# Mutations in a minibinder against membrane-bound lytic murein transglycosylase D

Target sequence: MTTLNALTAQAESGGRDFANGRPITSPAGARFAMQVMPSTARDPGFGLRPADPSNAADMNRLGREYRATMQKRYGGDLAKMWAAYNAGPGRVDEAVKRYGERWFDAMPAETKRYVSGLMSRLGGR

Starting binder sequence: SDGELSDEELKHYEEFAKSDPKLAKLVSKYKELKASGDGDEKEFNKYLRKIFKRLEKKYKEKEKKQ

A model of the two together, with the target as the first chain:
């Protein structure tokens, strides 16, 4: 597991699949350590293989592949990668098109906090 | 506010800045704005963007050495 995947899982779920014997699930239905939505599992796009939404390992595999796809999509720009993981590549693409280098200013507050938290952990040895 | 760095996040940046004078200057400026209470979202985001770029550069350099 790469550093970027570990950081992402930590930010999404604390790095765990279950709490009190139940899948860690967001109010919107995102599941397990990488917090993949069941709808994304069914149709992830980008040529990625669908995942079994009841299977933690398979969902987390898809989450890792999705993160790597966003990394490639944005030429290794890690802030955009994580913004797209959290808010979707459509929102990031539109912000870049409209605001250029100020794209981050247009992100939702929750996405700004998500990205800033992850970026703050990149310098770890 | 939701757009501001938490105290914990700022601690992480300060640790990284100990070995990086450019990052230290950016983090110091951010802290100055936070302490004054006068910074607006545009000003905070300006320094955040610069901090992000610096951290990304350092990450890519670490990747090359491995």
């Amino acid at each position: 597991m790469t550093t970027l995947n570990a950081l992402t899982a930590q930010a999404e779920s604390g790095g765990r699949d279950f709490a009190n014997g139940r899948p860690i699930t967001s109010p919107a239905g995102a599941r397990f350590a990488m917090q993949v939505m069941p709808s994304t599992a069914r149709d992830p796009g980008f040529g990625l293989r669908p995942a079994d939404p009841s299977n933690a390992a398979d969902m987390n595999r898809l989450g890792r592949e999705y993160r790597a796809t966003m990394q490639k999509r944005y030429g290794g720009d890690l802030a955009k990668m994580w913004a797209a993981y959290n808010a979707g590549p459509g929102r990031v693409d539109e912000a870049v098109k409209r605001y250029g280098e100020r794209w981050f200013d247009a992100m939702p507050a929750e996405t700004k906090r998500y990205v800033s938290g992850l970026m703050s952990r990149l310098g770890g040895r | 506010s939701d757009g501001e760095l938490s105290d914990e996040e700022l601690k992480h940046y300060e640790e990284f800045a100990k070995s990086d004078p450019k990052l230290a200057k950016l983090v110091s400026k951010y802290k100055e704005l936070k302490a004054s209470g006068d910074g607006d979202e545009k000003e905070f985001n300006k320094y955040l963007r610069k901090i992000f770029k610096r951290l990304e550069k350092k990450y890519k350099e670490k990747e090359k050495k491995q």

All structures and effects on binding described here were computed predictions, not measurements.

## F to V at position 52, K to L at position 62

The first design replaced two residues in the binder's third helix. F52 had packed against target F104, V115, S116 and M119, and K62 had hydrogen-bonded to the target's G124 backbone. Valine and leucine in their places were predicted to weaken binding greatly. No reliable complex emerged; valine may have been too short to cover the largely hydrophobic patch.

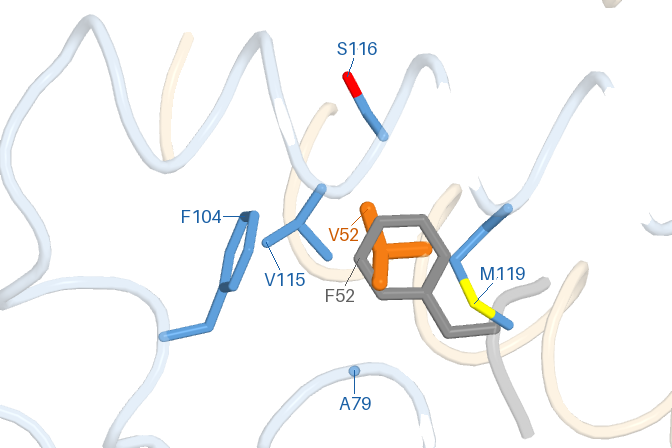
F to V at position 52 near target F104 and M119, with the old side chain gray, the new orange and target residues blue. Only one of the repeated predictions is pictured each time, with dashes for its possible hydrogen bonds; the discussion ignores those that don't recur across predictions.

## S to D at position 1, E to Y at position 8

Binder S1 had no stable contact, while E8, in the first helix, formed a salt bridge with target R121. With aspartate and tyrosine there, the complex was expected to form less readily. D1 touched target A109 and paired with R113, but Y8 only hydrogen-bonded to R121, and binder E56 lost its bond to the target's L78 backbone. The new terminal charge pair apparently did not offset these losses.

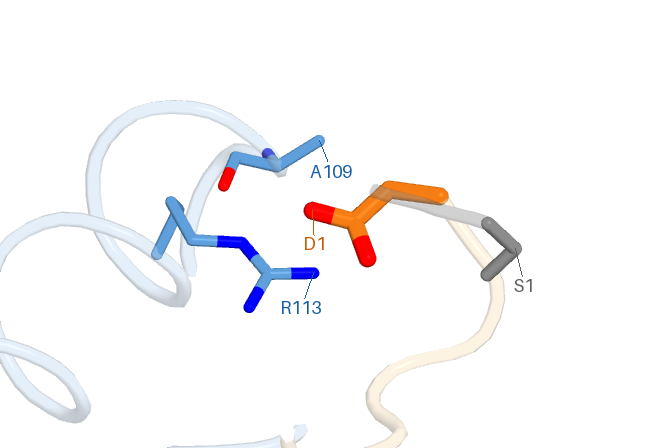
S to D at position 1, with target A109 and R113.

## F to D at position 16, L to V at position 48

F16, in the binder's first helix, lay against target S120, R121, G123 and G124; L48, in the third, touched target F104. Aspartate and valine probably left the binder holding much less tightly, according to the prediction. Its placement was uncertain, though lost hydrophobic surface on both helices was a plausible cause.

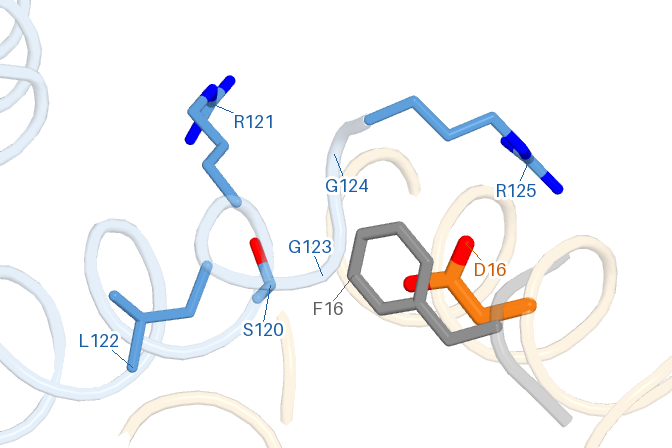
F to D at position 16, overlaid on the earlier pose beside target S120 to R125.

## F to E at position 16, R to Y at position 49

Binder F16 was replaced again, together with third-helix R49, which had touched target R102 and formed a salt bridge with D105. Next to the best design so far, still the starting sequence, this variant was predicted to bind about equally well, and it was not retained. E16 only grazed the target. However, Y49 packed against target W103 and hydrogen-bonded to D77, which also paired with binder K53, so gains along the third helix may have balanced the losses.

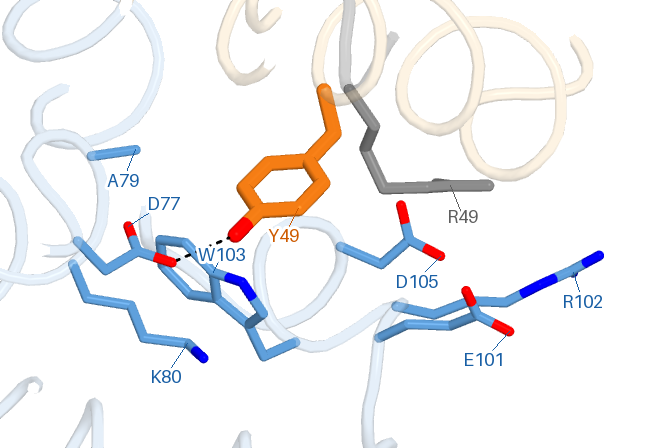
R to Y at position 49, with target D77, R102, W103 and D105.

## H to F at position 12, F to I at position 16

Binder H12 and F16, a helical turn apart, both rested on target S120 and R121. Changing them to phenylalanine and isoleucine weakened predicted binding. No dependable contacts were available to explain this, but hydrophobicity alone seemed insufficient for this partly polar surface.

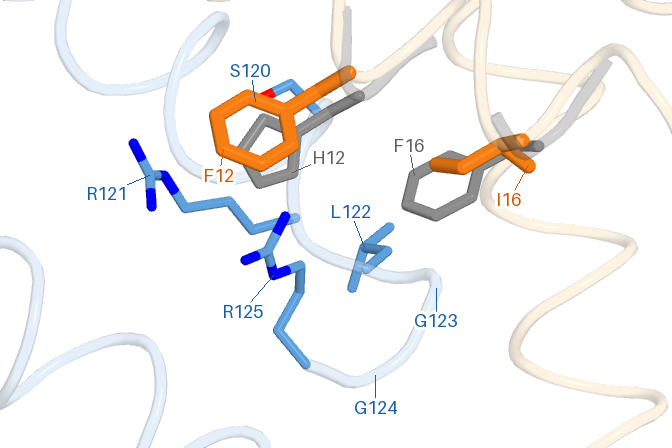
H to F at position 12 and F to I at position 16, with target S120 to R125.

## F to Y at position 52, Y to R at position 59

Binder F52 occupied the patch around target F104, and Y59 lay against target L4, L78 and L122. With tyrosine and arginine substituted, the complex was expected to form far less readily. The binder could not be placed confidently. A hydroxyl and a charge were probably costly to bury against these nonpolar groups, although either could have dominated.

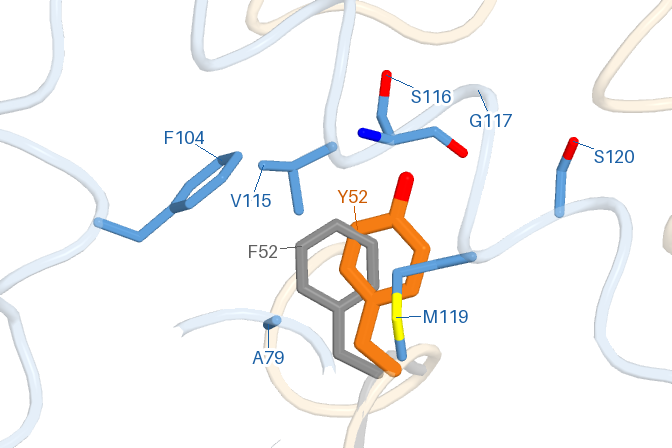
F to Y at position 52, overlaid on the earlier pose beside target F104, V115 and M119.

## F to S at position 16, F to N at position 52

Small polar residues replaced the binder phenylalanines that faced target S120 and F104. The modelled binder probably held less tightly as a result. S16 hydrogen-bonded to the backbone of target S120 and G124, but N52 kept only target M119, and binder E9 lost its contacts with target G117 and S120. The new bonds seemingly could not replace the lost packing.

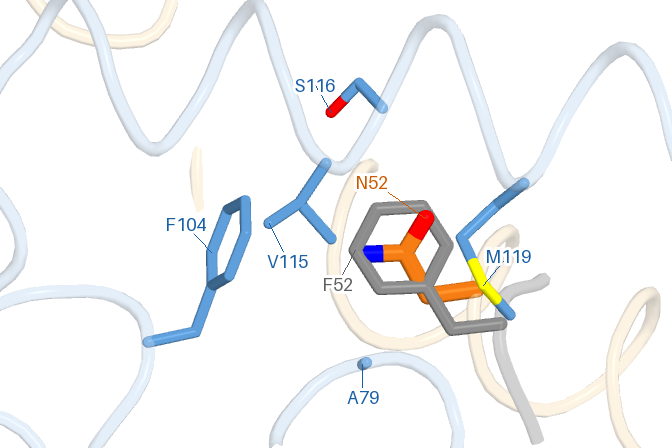
F to N at position 52, with target F104, V115, S116 and M119.

## E to S at position 4, Y to P at position 13

Binder loop residue E4 had no steady partner, whereas Y13 touched target S120 and hydrogen-bonded to the S116 backbone. Compared with the best design so far, the serine and proline variant was predicted to bind far worse. No trustworthy arrangement was found. Proline lacks the amide hydrogen needed for helical bonding and may have disrupted the first helix.

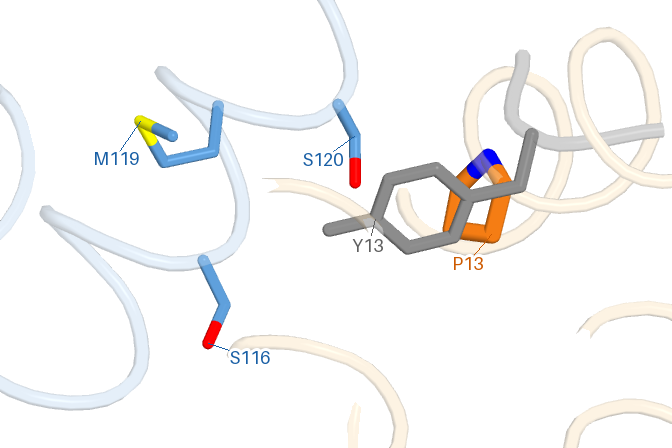
Y to P at position 13, with target S116, M119 and S120.

## D to G at position 2, Y to F at position 13

Binder D2, which touched target A109, became glycine, while Y13, bonded to target S116, lost its hydroxyl. These mutations strengthened predicted binding, and both were carried forward. F13 packed against target M119 as well as S120. G2 made only glancing contact, but the binder's G3 backbone now hydrogen-bonded to target S116. Better ring packing, a more pliable N-terminus or both could have been responsible.

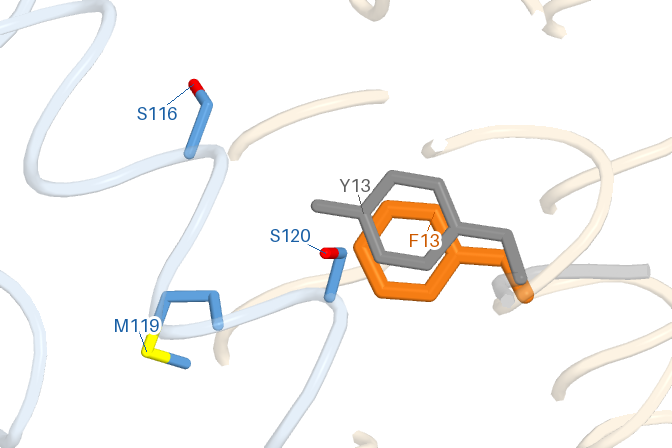
Y to F at position 13, with target S116, M119 and S120.

## K to D at position 42, E to F at position 56

Both third-helix residues sat near like charges, K42 by target R102 and E56 by target D77; E56 also bonded to the target's L78 backbone. With aspartate and phenylalanine, the complex was expected to form about as readily, and neither was kept. D42 scarcely reached R102, and F56 lay on target G76 and D77 without the backbone bond. Binder G3 and F16 also lost contacts, perhaps cancelling any relief from repulsion.

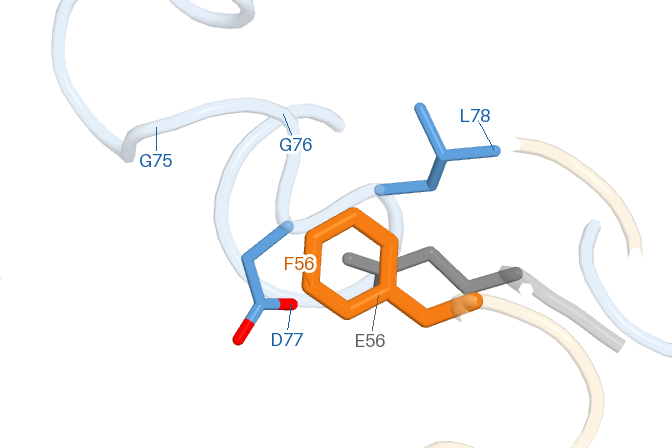
E to F at position 56, with target G76, D77 and L78.

## S to T at position 1, L to Y at position 48

In the best design so far, the binder's S1 backbone bonded to target K112, and L48 touched target F104. Threonine and tyrosine probably left the modelled binder attached much less tightly. T1 had no stable contact, and although Y48 still met F104, binder N45 lost its packing against target D105 and binder E41 approached that like charge. The larger ring may have shifted the third helix.

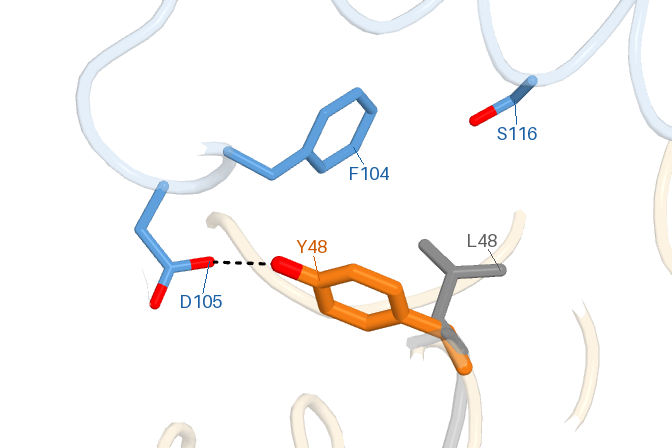
L to Y at position 48, with target F104, D105 and S116.

## E to T at position 9, K to E at position 53

Binder E9 touched target G117 and S120 and hydrogen-bonded to the G117 backbone; binder K53 had no regular partner. Against the best design so far, this variant was computed to bind worse. T9 touched target S116 and S120 without that bond, E53 stayed unengaged, and binder F13 and L55 both left target M119. These losses apparently outweighed new polar contacts from binder E8 and H12.

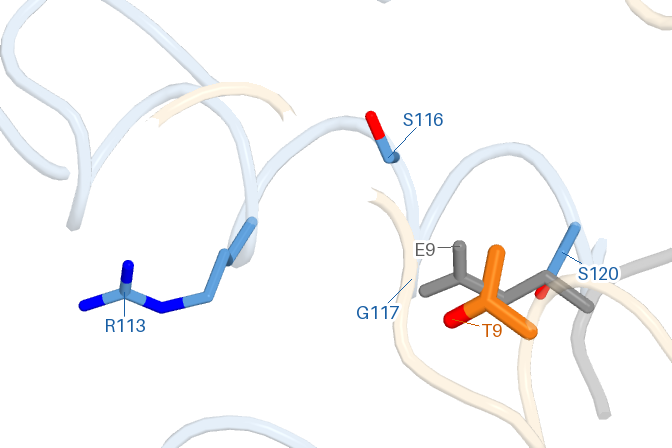
E to T at position 9, with target S116, G117 and S120.

## N to H at position 45, K to Y at position 53

Binder N45 packed against and hydrogen-bonded to target D105, while binder K53 was free. Introducing histidine and tyrosine weakened predicted binding. H45 preserved both interactions and Y53 found no partner, so the local contacts did not explain the result. Elsewhere, binder G3 and F16 lost contact with target S116 and S120, respectively.

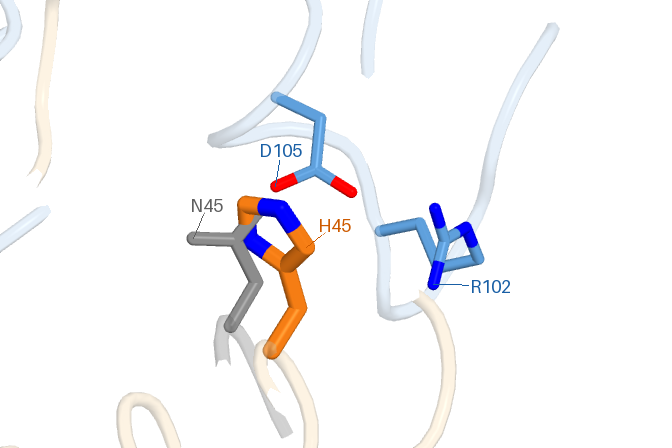
N to H at position 45, with target R102 and D105.

## H to Y at position 12, L to R at position 55

Binder H12 rested on target S120, and third-helix L55 on target M119. With tyrosine and arginine in their places, the complex was expected to form far less readily. Its geometry was unresolved, but a charge beside methionine, or a bulkier ring against the target helix, could have disturbed packing.

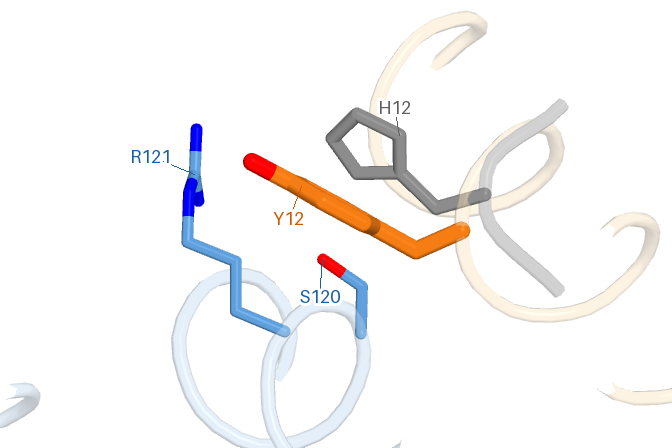
H to Y at position 12, overlaid on the earlier pose beside target S120 and R121.

## F to V at position 52, Y to Q at position 59

This design removed the binder rings covering the target's F104 patch and its L4, L78 and L122 cluster. By the prediction, the mutations probably left binding much less tight. No credible pose remained, consistent with a need for broad aromatic packing at one or both sites.

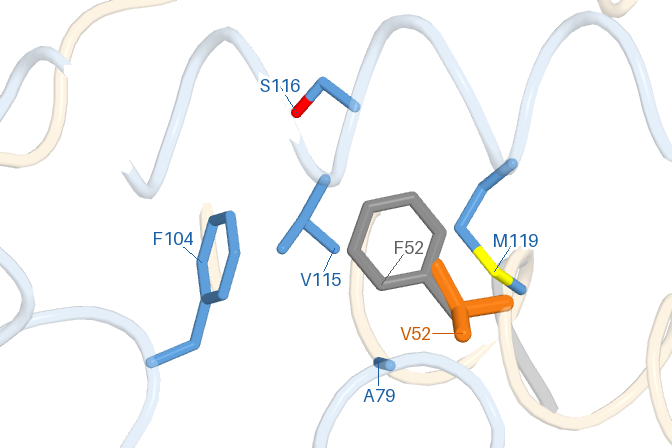
F to V at position 52, overlaid on the earlier pose beside target F104, V115 and M119.

## E to S at position 56, K to S at position 60

Binder E56 bonded to the target's L78 backbone while lying beside the acidic D77, and binder K60 touched target G76. Next to the best design so far, the double serine variant was predicted to bind far better, and it was carried forward. S56 kept the backbone bond, S60 made no steady contact, and binder F52 and R49 gained packing against target A79 and F104, respectively. Unlike phenylalanine earlier, serine removed the repelling charge while preserving the bond, a likely benefit, although the mutation at position 60 may also have contributed.

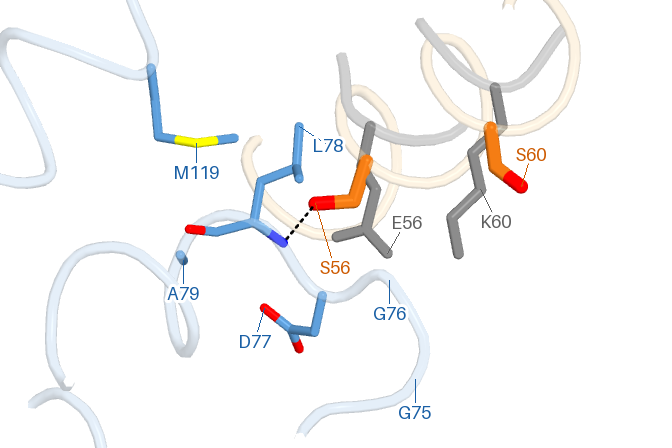
E to S at position 56 and K to S at position 60, with target G76, D77, L78 and A79.

## F to M at position 16, R to L at position 49

Binder F16 now touched target S120 and G123. Binder R49 lay against target E101, R102 and F104, bonded to the E101 backbone and paired with D105. Substituting methionine and leucine strengthened predicted binding, and both were kept. M16 retained its partners and added target L122, which binder L55 also reached, while L49 packed against target W103 and F104. Nonpolar packing may have been worth more than arginine's polar bonds, which compete with water.

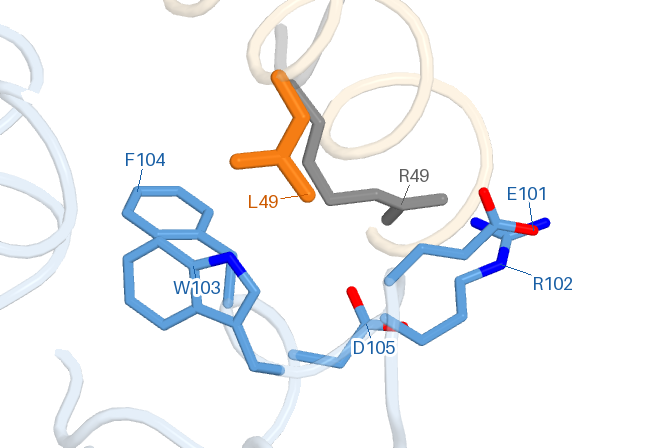
R to L at position 49, with target E101, W103, F104 and D105.

## The final design and what the predictions favored

The best design overall had this sequence: SGGELSDEELKHFEEMAKSDPKLAKLVSKYKELKASGDGDEKEFNKYLLKIFKRLSKKYSEKEKKQ

It carried G2, F13, M16, L49, S56 and S60, and was predicted to bind far better than the starting binder, with a confidently modelled interface.

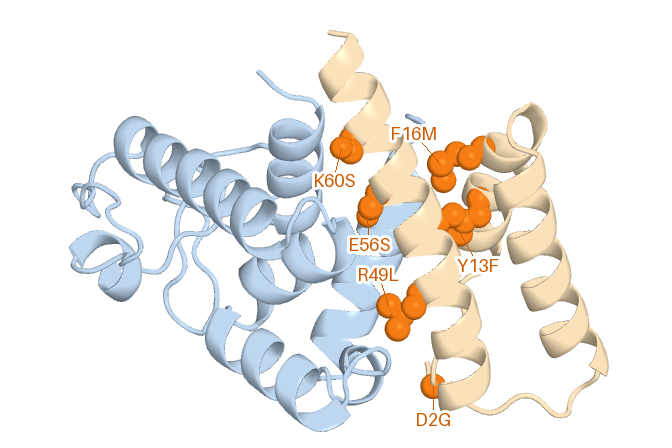
The final complex, with the target pale blue, the binder pale orange and the mutated side chains as orange spheres.

Because mutations came in pairs, preferences at single positions remained inferences. The predictions favored a hydrophobic face on the binder's third helix: L49 against target W103 and F104, F52 among target A79, F104, V115, S116 and M119, L55 against target M119 and L122, and Y59 against target L4 and L78. On the first helix, they favored nonpolar F13 and flexible M16, alongside the original E9 and H12, around target S120.

Polar contacts bordered this core. The favored residue at binder position 56 was small, neutral and able to bond to the target's L78 backbone without repelling D77. Binder E41, N45 and E63 paired with target K112, D105 and Q71, respectively.

The predictions disfavored every design that replaced binder F52, Y59, H12 or L48, although L48 was not among the final contacts. They also argued against arginine at positions 55 and 59, proline within the first helix, and trading hydrophobic packing for additional polar bonds.